How does a small protein grip a surface that is partly oily and partly polar? The target, a Roadblock/LAMTOR2 domain-containing protein from Bursaphelenchus, offers hydrophobic helical side chains beside a strand edge lined with charged and polar groups. A binder has to cover the first while satisfying the hydrogen bonds of the second.

Target sequence: MIRTKAVERYLEQATQNGVKGAILFDKDGRIVARAGSGSHDSILAVFTAKLWESFDRQGSRDRLREIELQNSNHILMAARVVTMIMAVVVEKDQPTAVAKAKLNRLVEDLREPMSIFC

Starting minibinder: MKKRLSDFPDYSVLADLEKILLYSSDGGRDRTFEVPEHRLEELNEIMRSGKPFDSKDEVFAELIEIIRKEREKQ

Here is the predicted structure of the unmutated complex.
């Protein structure tokens, strides 16, 4: 059983300094935990999960590790955590390297808890 | 019956796409695939056109198929 409130409290710490949202979701795009002021989280989660599945289904040994999506206002960065996907949404003025570093920190911090509760 | 994309108020997050990067690895080599600009414009045109779709999943499937086909060319 995943302790959603504990994970969401942790994610809220990550939604500072230009991170508008943090979203943890499963392979089908179902949100397990979220934090921040994002207004389109379920759409982003579903699209990201479907894109991930489409990439990995193609029968190569190549596996998707990270996705970066940018539009006119925001940057979304996503990476896998065990069986789940972690995404952050940042303002467009954030350097992508900083957004990626913030995402990688979340992934590393969540890897052990998610491995126990899988 | 059919609903237009404009009937889904939150789809703007997938409009005006400027970059899509996919980072992958086969265990030994890291690779980056960037969706070409002309394909991003195609995705954006789908989002802007008001083209009728039966569901949100159908819209997502179309967008993802464009990306998938372009990746397969490499």
């Amino acid at each position: 059983m995943i302790r959603t409130k504990a994970v969401e409290r942790y994610l809220e710490q990550a939604t500072q300094n230009g991170v508008k949202g943090a979203i943890l979701f499963d392979k089908d795009g179902r949100i397990v935990a979220r934090a921040g002021s994002g207004s389109h989280d379920s759409i982003l989660a579903v699209f990201t999960a479907k894109l991930w599945e489409s990439f990995d289904r193609q029968g190569s040994r190549d596996r998707l590790r990270e996705i970066e999506l940018q539009n006119s206002n925001h940057i979304l960065m996503a990476a896998r955590v065990v069986t789940m996907i972690m995404a952050v949404v940042v303002e467009k003025d954030q350097p992508t390297a900083v957004a990626k570093a913030k995402l990688n920190r979340l992934v590393e911090d969540l890897r052990e808890p998610m491995s126990i509760f899988c | 019956m059919k609903k237009r994309l404009s009937d889904f108020p939150d789809y703007s997050v997938l409009a005006d796409l400027e970059k899509i990067l996919l980072y992958s690895s086969d265990g030994g080599r890291d690779r980056t695939f960037e969706v070409p600009e002309h394909r991003l414009e195609e995705l954006n045109e789908i989002m802007r056109s008001g083209k009728p779709f039966d569901s949100k999943d159908e819209v997502f499937a179309e967008l993802i198929e464009i990306i998938r086909k372009e990746r397969e060319k490499q």

All structures and binding outcomes here are computed, not measured. The binder's first strand pairs with the target's strand edge, while its first and third helices cover the oily patch. Replacements always refer to the binder, and each mutant is compared with the parent sequence, the best design up to that point.

Is S12P/L22F/L63Q/I64R predicted to be a stronger binder, a weaker binder, or no different?

Result: Weaker, by prediction. Binder F22 touches the same target residues as the leucine did. On the third helix, however, Q63 leaves target F47, and R64 abandons target F47, K50 and L51. Polar side chains probably cover this patch poorly.

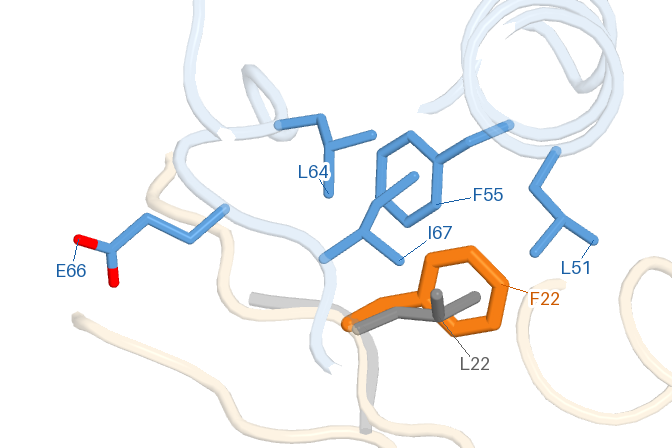
L22F beside target L51, F55, L64 and I67, with the old side chain gray, the new one orange and target residues blue. The close-ups each come from a single predicted structure, whose polar contacts are dashed; the text goes by what most predictions agree on, which may be fewer bonds.

Would L17I/E18D/R68K disrupt binding?

Result: Yes, predicted binding falls. Binder D18 keeps the strand's salt bridge to target K92, and loop position 17 remains marginal. The shorter K68 only grazes target Q58, and binder S25 slips off target R65. These small shifts identify no clear culprit.

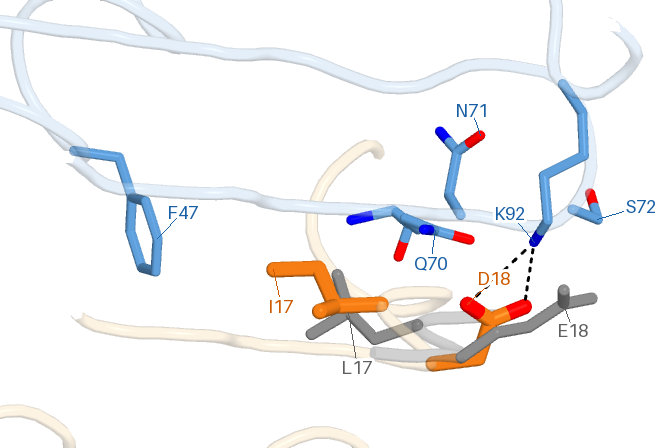
E18D and L17I with target F47, Q70, N71, S72 and K92.

If Y11E/D16E/F60M were the only difference from the parent sequence, would binding stay the same?

Result: No, it is predicted to fall sharply, and no reliable complex emerges. In the parent sequence, binder Y11 rests on target I43, and F60 spans target I43, V46, F47 and K50. Removing both rings may strip too much hydrophobic cover, although D16E also alters a loop that bonds to target S72.

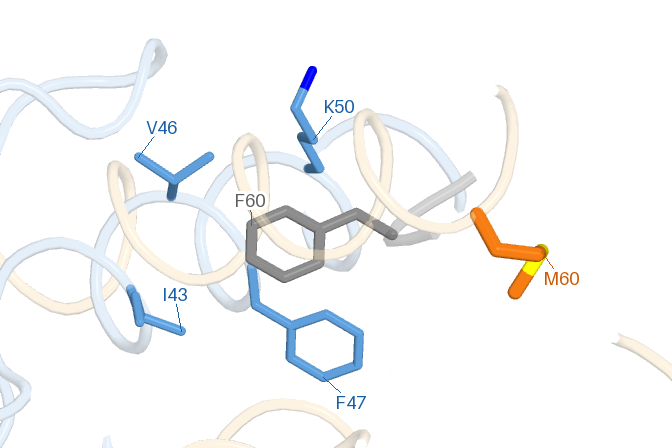
F60M, overlaid on the parent pose, with target I43, V46, F47 and K50.

Does D10W/K19E/E72D improve affinity?

Result: No, predicted affinity drops greatly, and the binder's placement becomes uncertain. Binder D10 had bonded through its backbone to target H40, K19 had paired with target Q70, and E72 was peripheral. A glutamate near target E68 could be repelled, but that is conjecture.

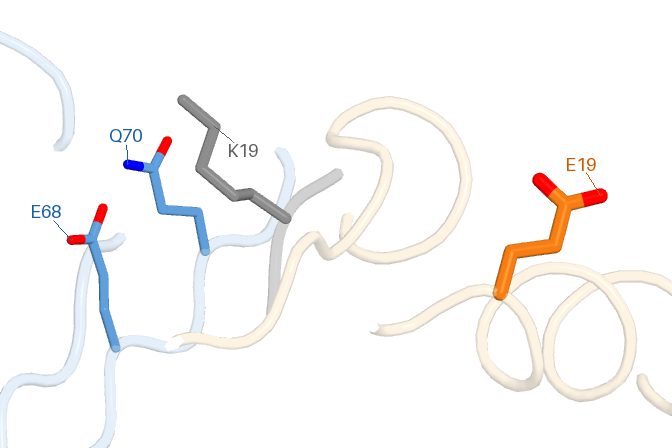
K19E, overlaid on the parent pose, with target E68 and Q70.

Does D10G/L17G/K19L/S24I help or harm binding?

Result: It harms predicted binding severely, leaving no dependable pose. Isoleucine cannot make the side-chain hydrogen bond that strand residue S24 gave target D62. Glycines in the first helix and the following loop may also loosen the binder.

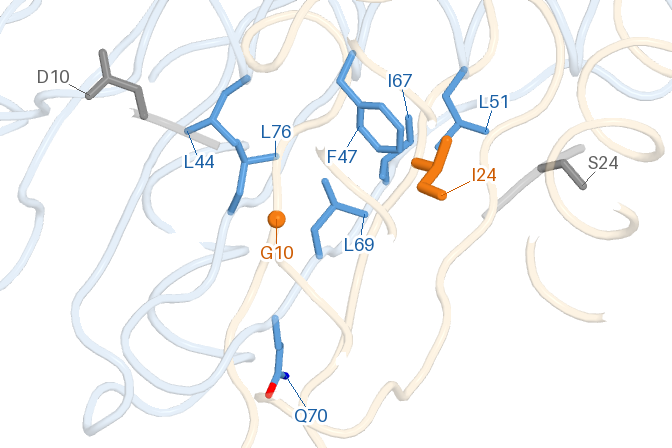
S24I and D10G, overlaid on the parent pose, with target residues including L44, F47, L51, I67 and L69.

Is L17E/S25E/E72R bad news for binding?

Result: Yes, predicted binding suffers. Binder E25 lies against target R65 without forming a salt bridge, and loses the backbone bond to target D62. E17 places a charge near oily target L69, while R72 holds no lasting contact. Binder I64 and R71 also come off target L51 and F55, respectively.

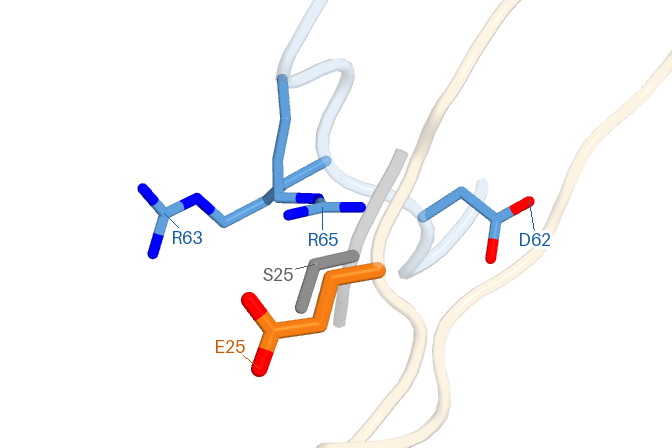
S25E with target D62, R63 and R65.

Where does E18Q/E65R/R68L belong: stronger binder, weaker binder, or no change?

Result: A stronger binder, by prediction. Binder R68 had leaned on target Q58, whereas L68 settles onto target L51, S54 and F55, plausibly extending the hydrophobic seal. Binder Q18 exchanges the salt bridge to target K92 for a hydrogen bond, and R65 makes no steady contact. All three replacements enter the parent sequence.

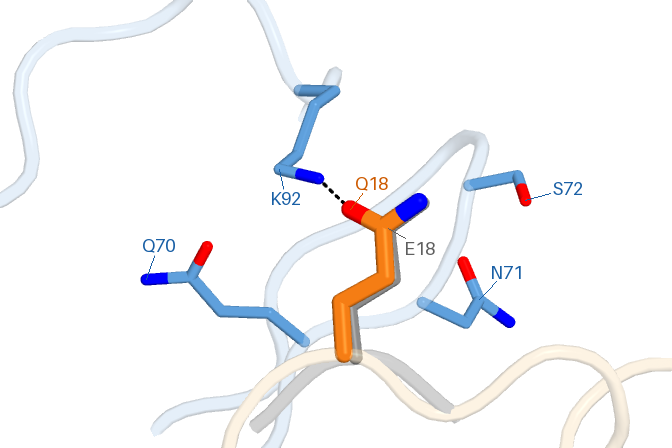
E18Q with target Q70, N71, S72 and K92.

Would D10N/L14I/I64K/R71Q disrupt binding?

Result: Yes, badly, in the prediction. Binder N10 and I14 stay on the target, but K64 trades target F47, K50 and L51 for S54. Binder Q71 still touches target F55, yet loses arginine's hydrogen bonds and its salt bridge to target D62. Both losses on the third helix probably matter.

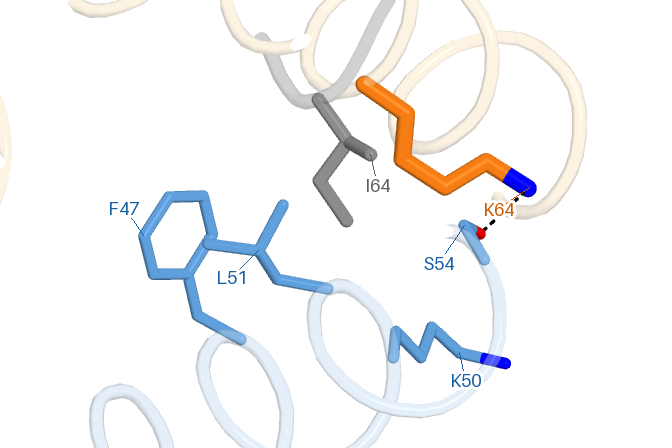
I64K with target F47, K50, L51 and S54.

With D16E/Q18R/L63I/L68A as the only difference, would binding hold steady?

Result: No, it is expected to decrease. Binder E16 and R18 hydrogen-bond to target S72, though R18 loses target K92, and I63 still meets target F47. Binder A68 gives up target L51, S54 and F55, which supports the idea that this position needs hydrophobic bulk.

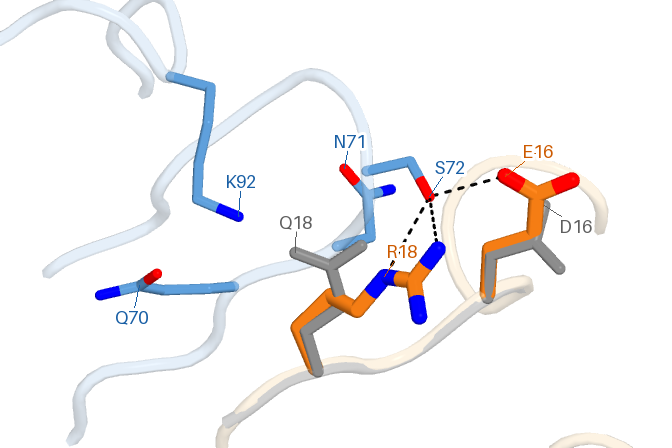
Q18R and D16E with target Q70, N71, S72 and K92.

Could D26R/F60L/K73A improve affinity?

Result: No, predicted affinity is about level, and the parent sequence stays. Binder L60 reaches the same target I43, V46, F47 and K50 as phenylalanine, so a ring seems dispensable here. Binder R26 shifts from target R61 to D62, and position 73 remains off the interface.

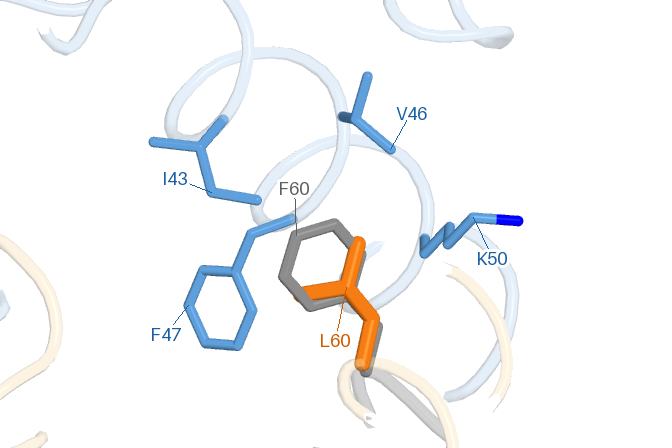
F60L with target I43, V46, F47 and K50.

Plainly put, does Y23M/D26N/L63P help or harm?

Result: It does great harm to predicted binding. Binder M23 keeps the strand pairing but loses tyrosine's hydrogen bond to target K100, and N26 moves from target R61 to D62. Binder P63 leaves target F47, and proline probably distorts the third helix. The pose shifts, with binder D10 and Y11 coming off target I43.

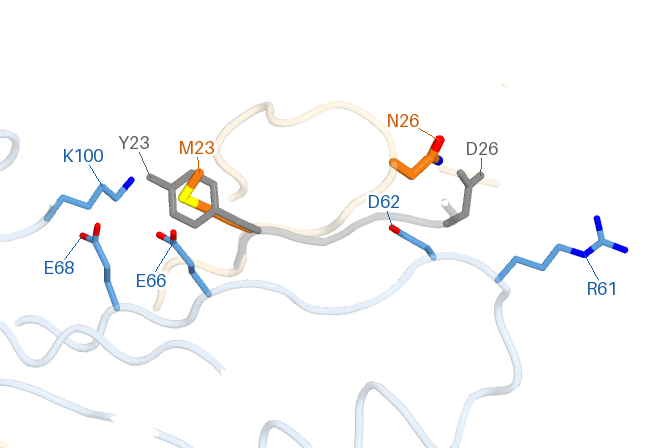
Y23M and D26N with target R61, D62, E66, E68 and K100.

Does K19S/S25E/F53D/I64V spell trouble for binding?

Result: No, predicted binding rises. Binder E25 now forms salt bridges with target R63 and R65 while keeping its backbone bonds. Those bridges were absent from the earlier S25E mutant, so context seems to matter. Binder S19 still pairs with target Q70, V64 keeps target K50 and L51 but releases F47, and D53 lies off the interface. All four replacements join the parent sequence.

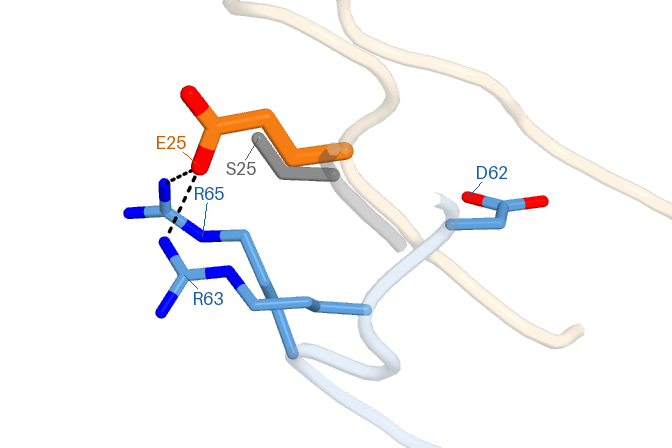
S25E with target D62, R63 and R65.

Is D16N/Q18E/L21F/S24Q a stronger binder, a weaker one, or unchanged?

Result: Much weaker, by prediction. Binder E18 regains the salt bridge to target K92 but loses its hydrogen bond to target S72, while N16, F21 and Q24 keep their partners. Elsewhere, binder P9 and V13 lose target H40 and L44, respectively. The local contacts do not explain so large a drop.

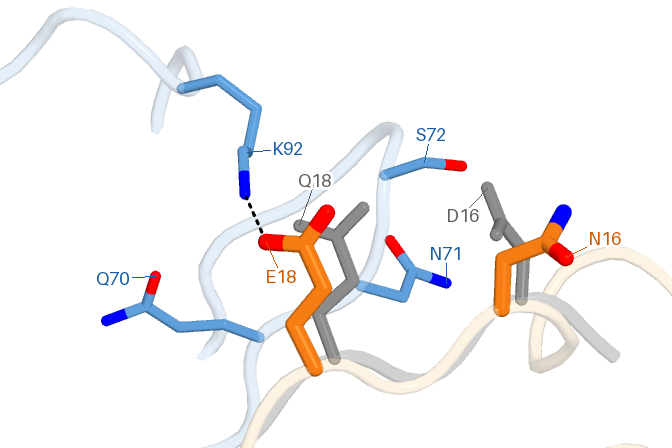
Q18E and D16N with target Q70, N71, S72 and K92.

Would Q18E/S19K/E25S/V64I disrupt binding?

Result: Yes, modelled binding weakens when these positions revert to their starting residues. Binder S25 forfeits the salt bridges to target R63 and R65, a likely cost. Binder I64 regains target F47 and E18 again bridges to target K92, evidently without compensating. K19 pairs as before.

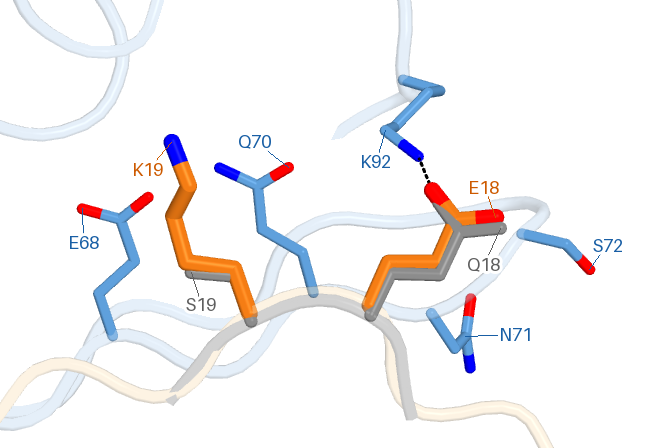
Q18E and S19K with target E68, Q70, N71, S72 and K92.

If Q18E/L21D/F60L/A61D were the only difference, would binding remain the same?

Result: No, it is predicted to decrease. Binder D21 sets a negative charge beside target E68, where leucine had packed. That repulsion may outweigh the salt bridges from binder D61 to target K50 and from binder E18 to target K92. L60 keeps phenylalanine's contacts.

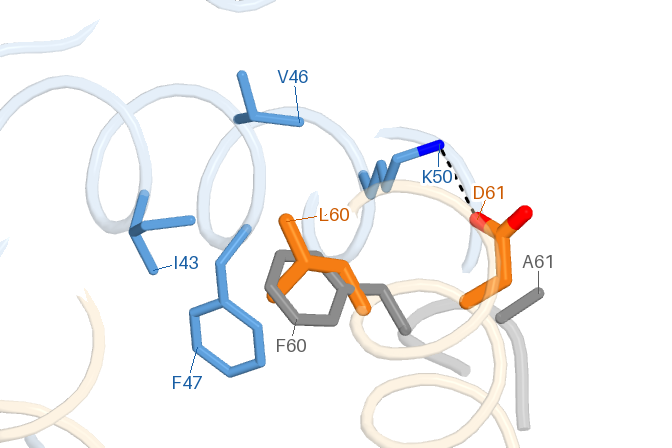
F60L and A61D with target I43, V46, F47 and K50.

Does V13P/L21N/F60L improve affinity?

Result: No, predicted affinity falls steeply. Binder P13 loses target L44, and N21 retains only its backbone pairing with target E68. This time binder L60 also loses target I43 and V46. Since F60L was tolerated in another mutant, a proline-disturbed first helix or the lost packing at 21 is the likelier cause.

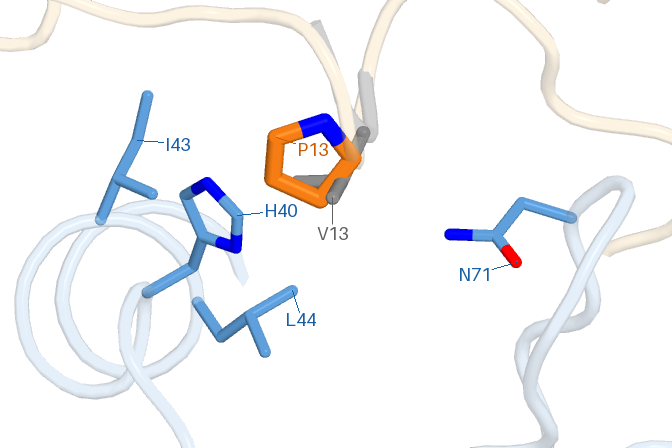
V13P with target H40, I43, L44 and N71.

The best design overall carries E18Q/K19S/S25E/F53D/I64V/E65R/R68L. It is predicted to bind far better than the starting sequence, with a confidently modelled interface.

Final sequence: MKKRLSDFPDYSVLADLQSILLYSEDGGRDRTFEVPEHRLEELNEIMRSGKPDDSKDEVFAELVRIILKEREKQ

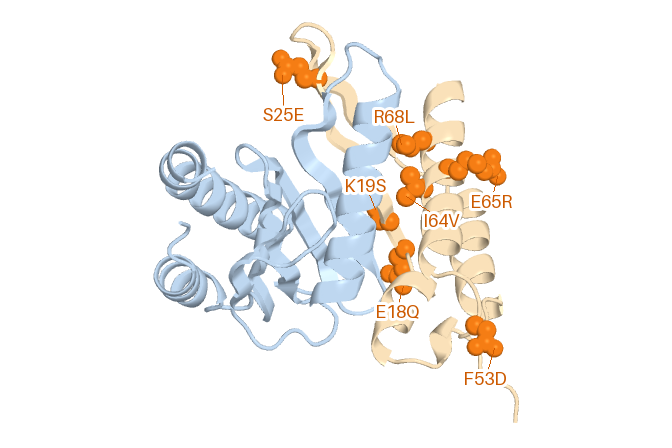
The final complex, with the target pale blue, the binder pale orange and side chains that differ from the start as orange spheres.

What does this target want? The predictions favor continuous hydrophobic cover over target I43, L44, F47, L51 and F55. Binder Y11, V13 and L14 supply it from the first helix, L22 from the strand, and F60, L63, V64, I67 and L68 from the third helix. Leucine can serve at 60, and leucine looks better than arginine or alanine at 68.

Along the strand, the predictions favor intact backbone pairing, leucine at binder position 21 and polar partners at either end. Binder Q18 meets target S72 and K92, E25 meets target R63 and R65, and S24, with R71 from the third helix, engages target D62.

They disfavor prolines in the contacting helices, polar residues at binder positions 63 and 64, and acids beside target E68. An added salt bridge does not guarantee a predicted gain. Because every mutant combines several replacements, each of these preferences remains an inference.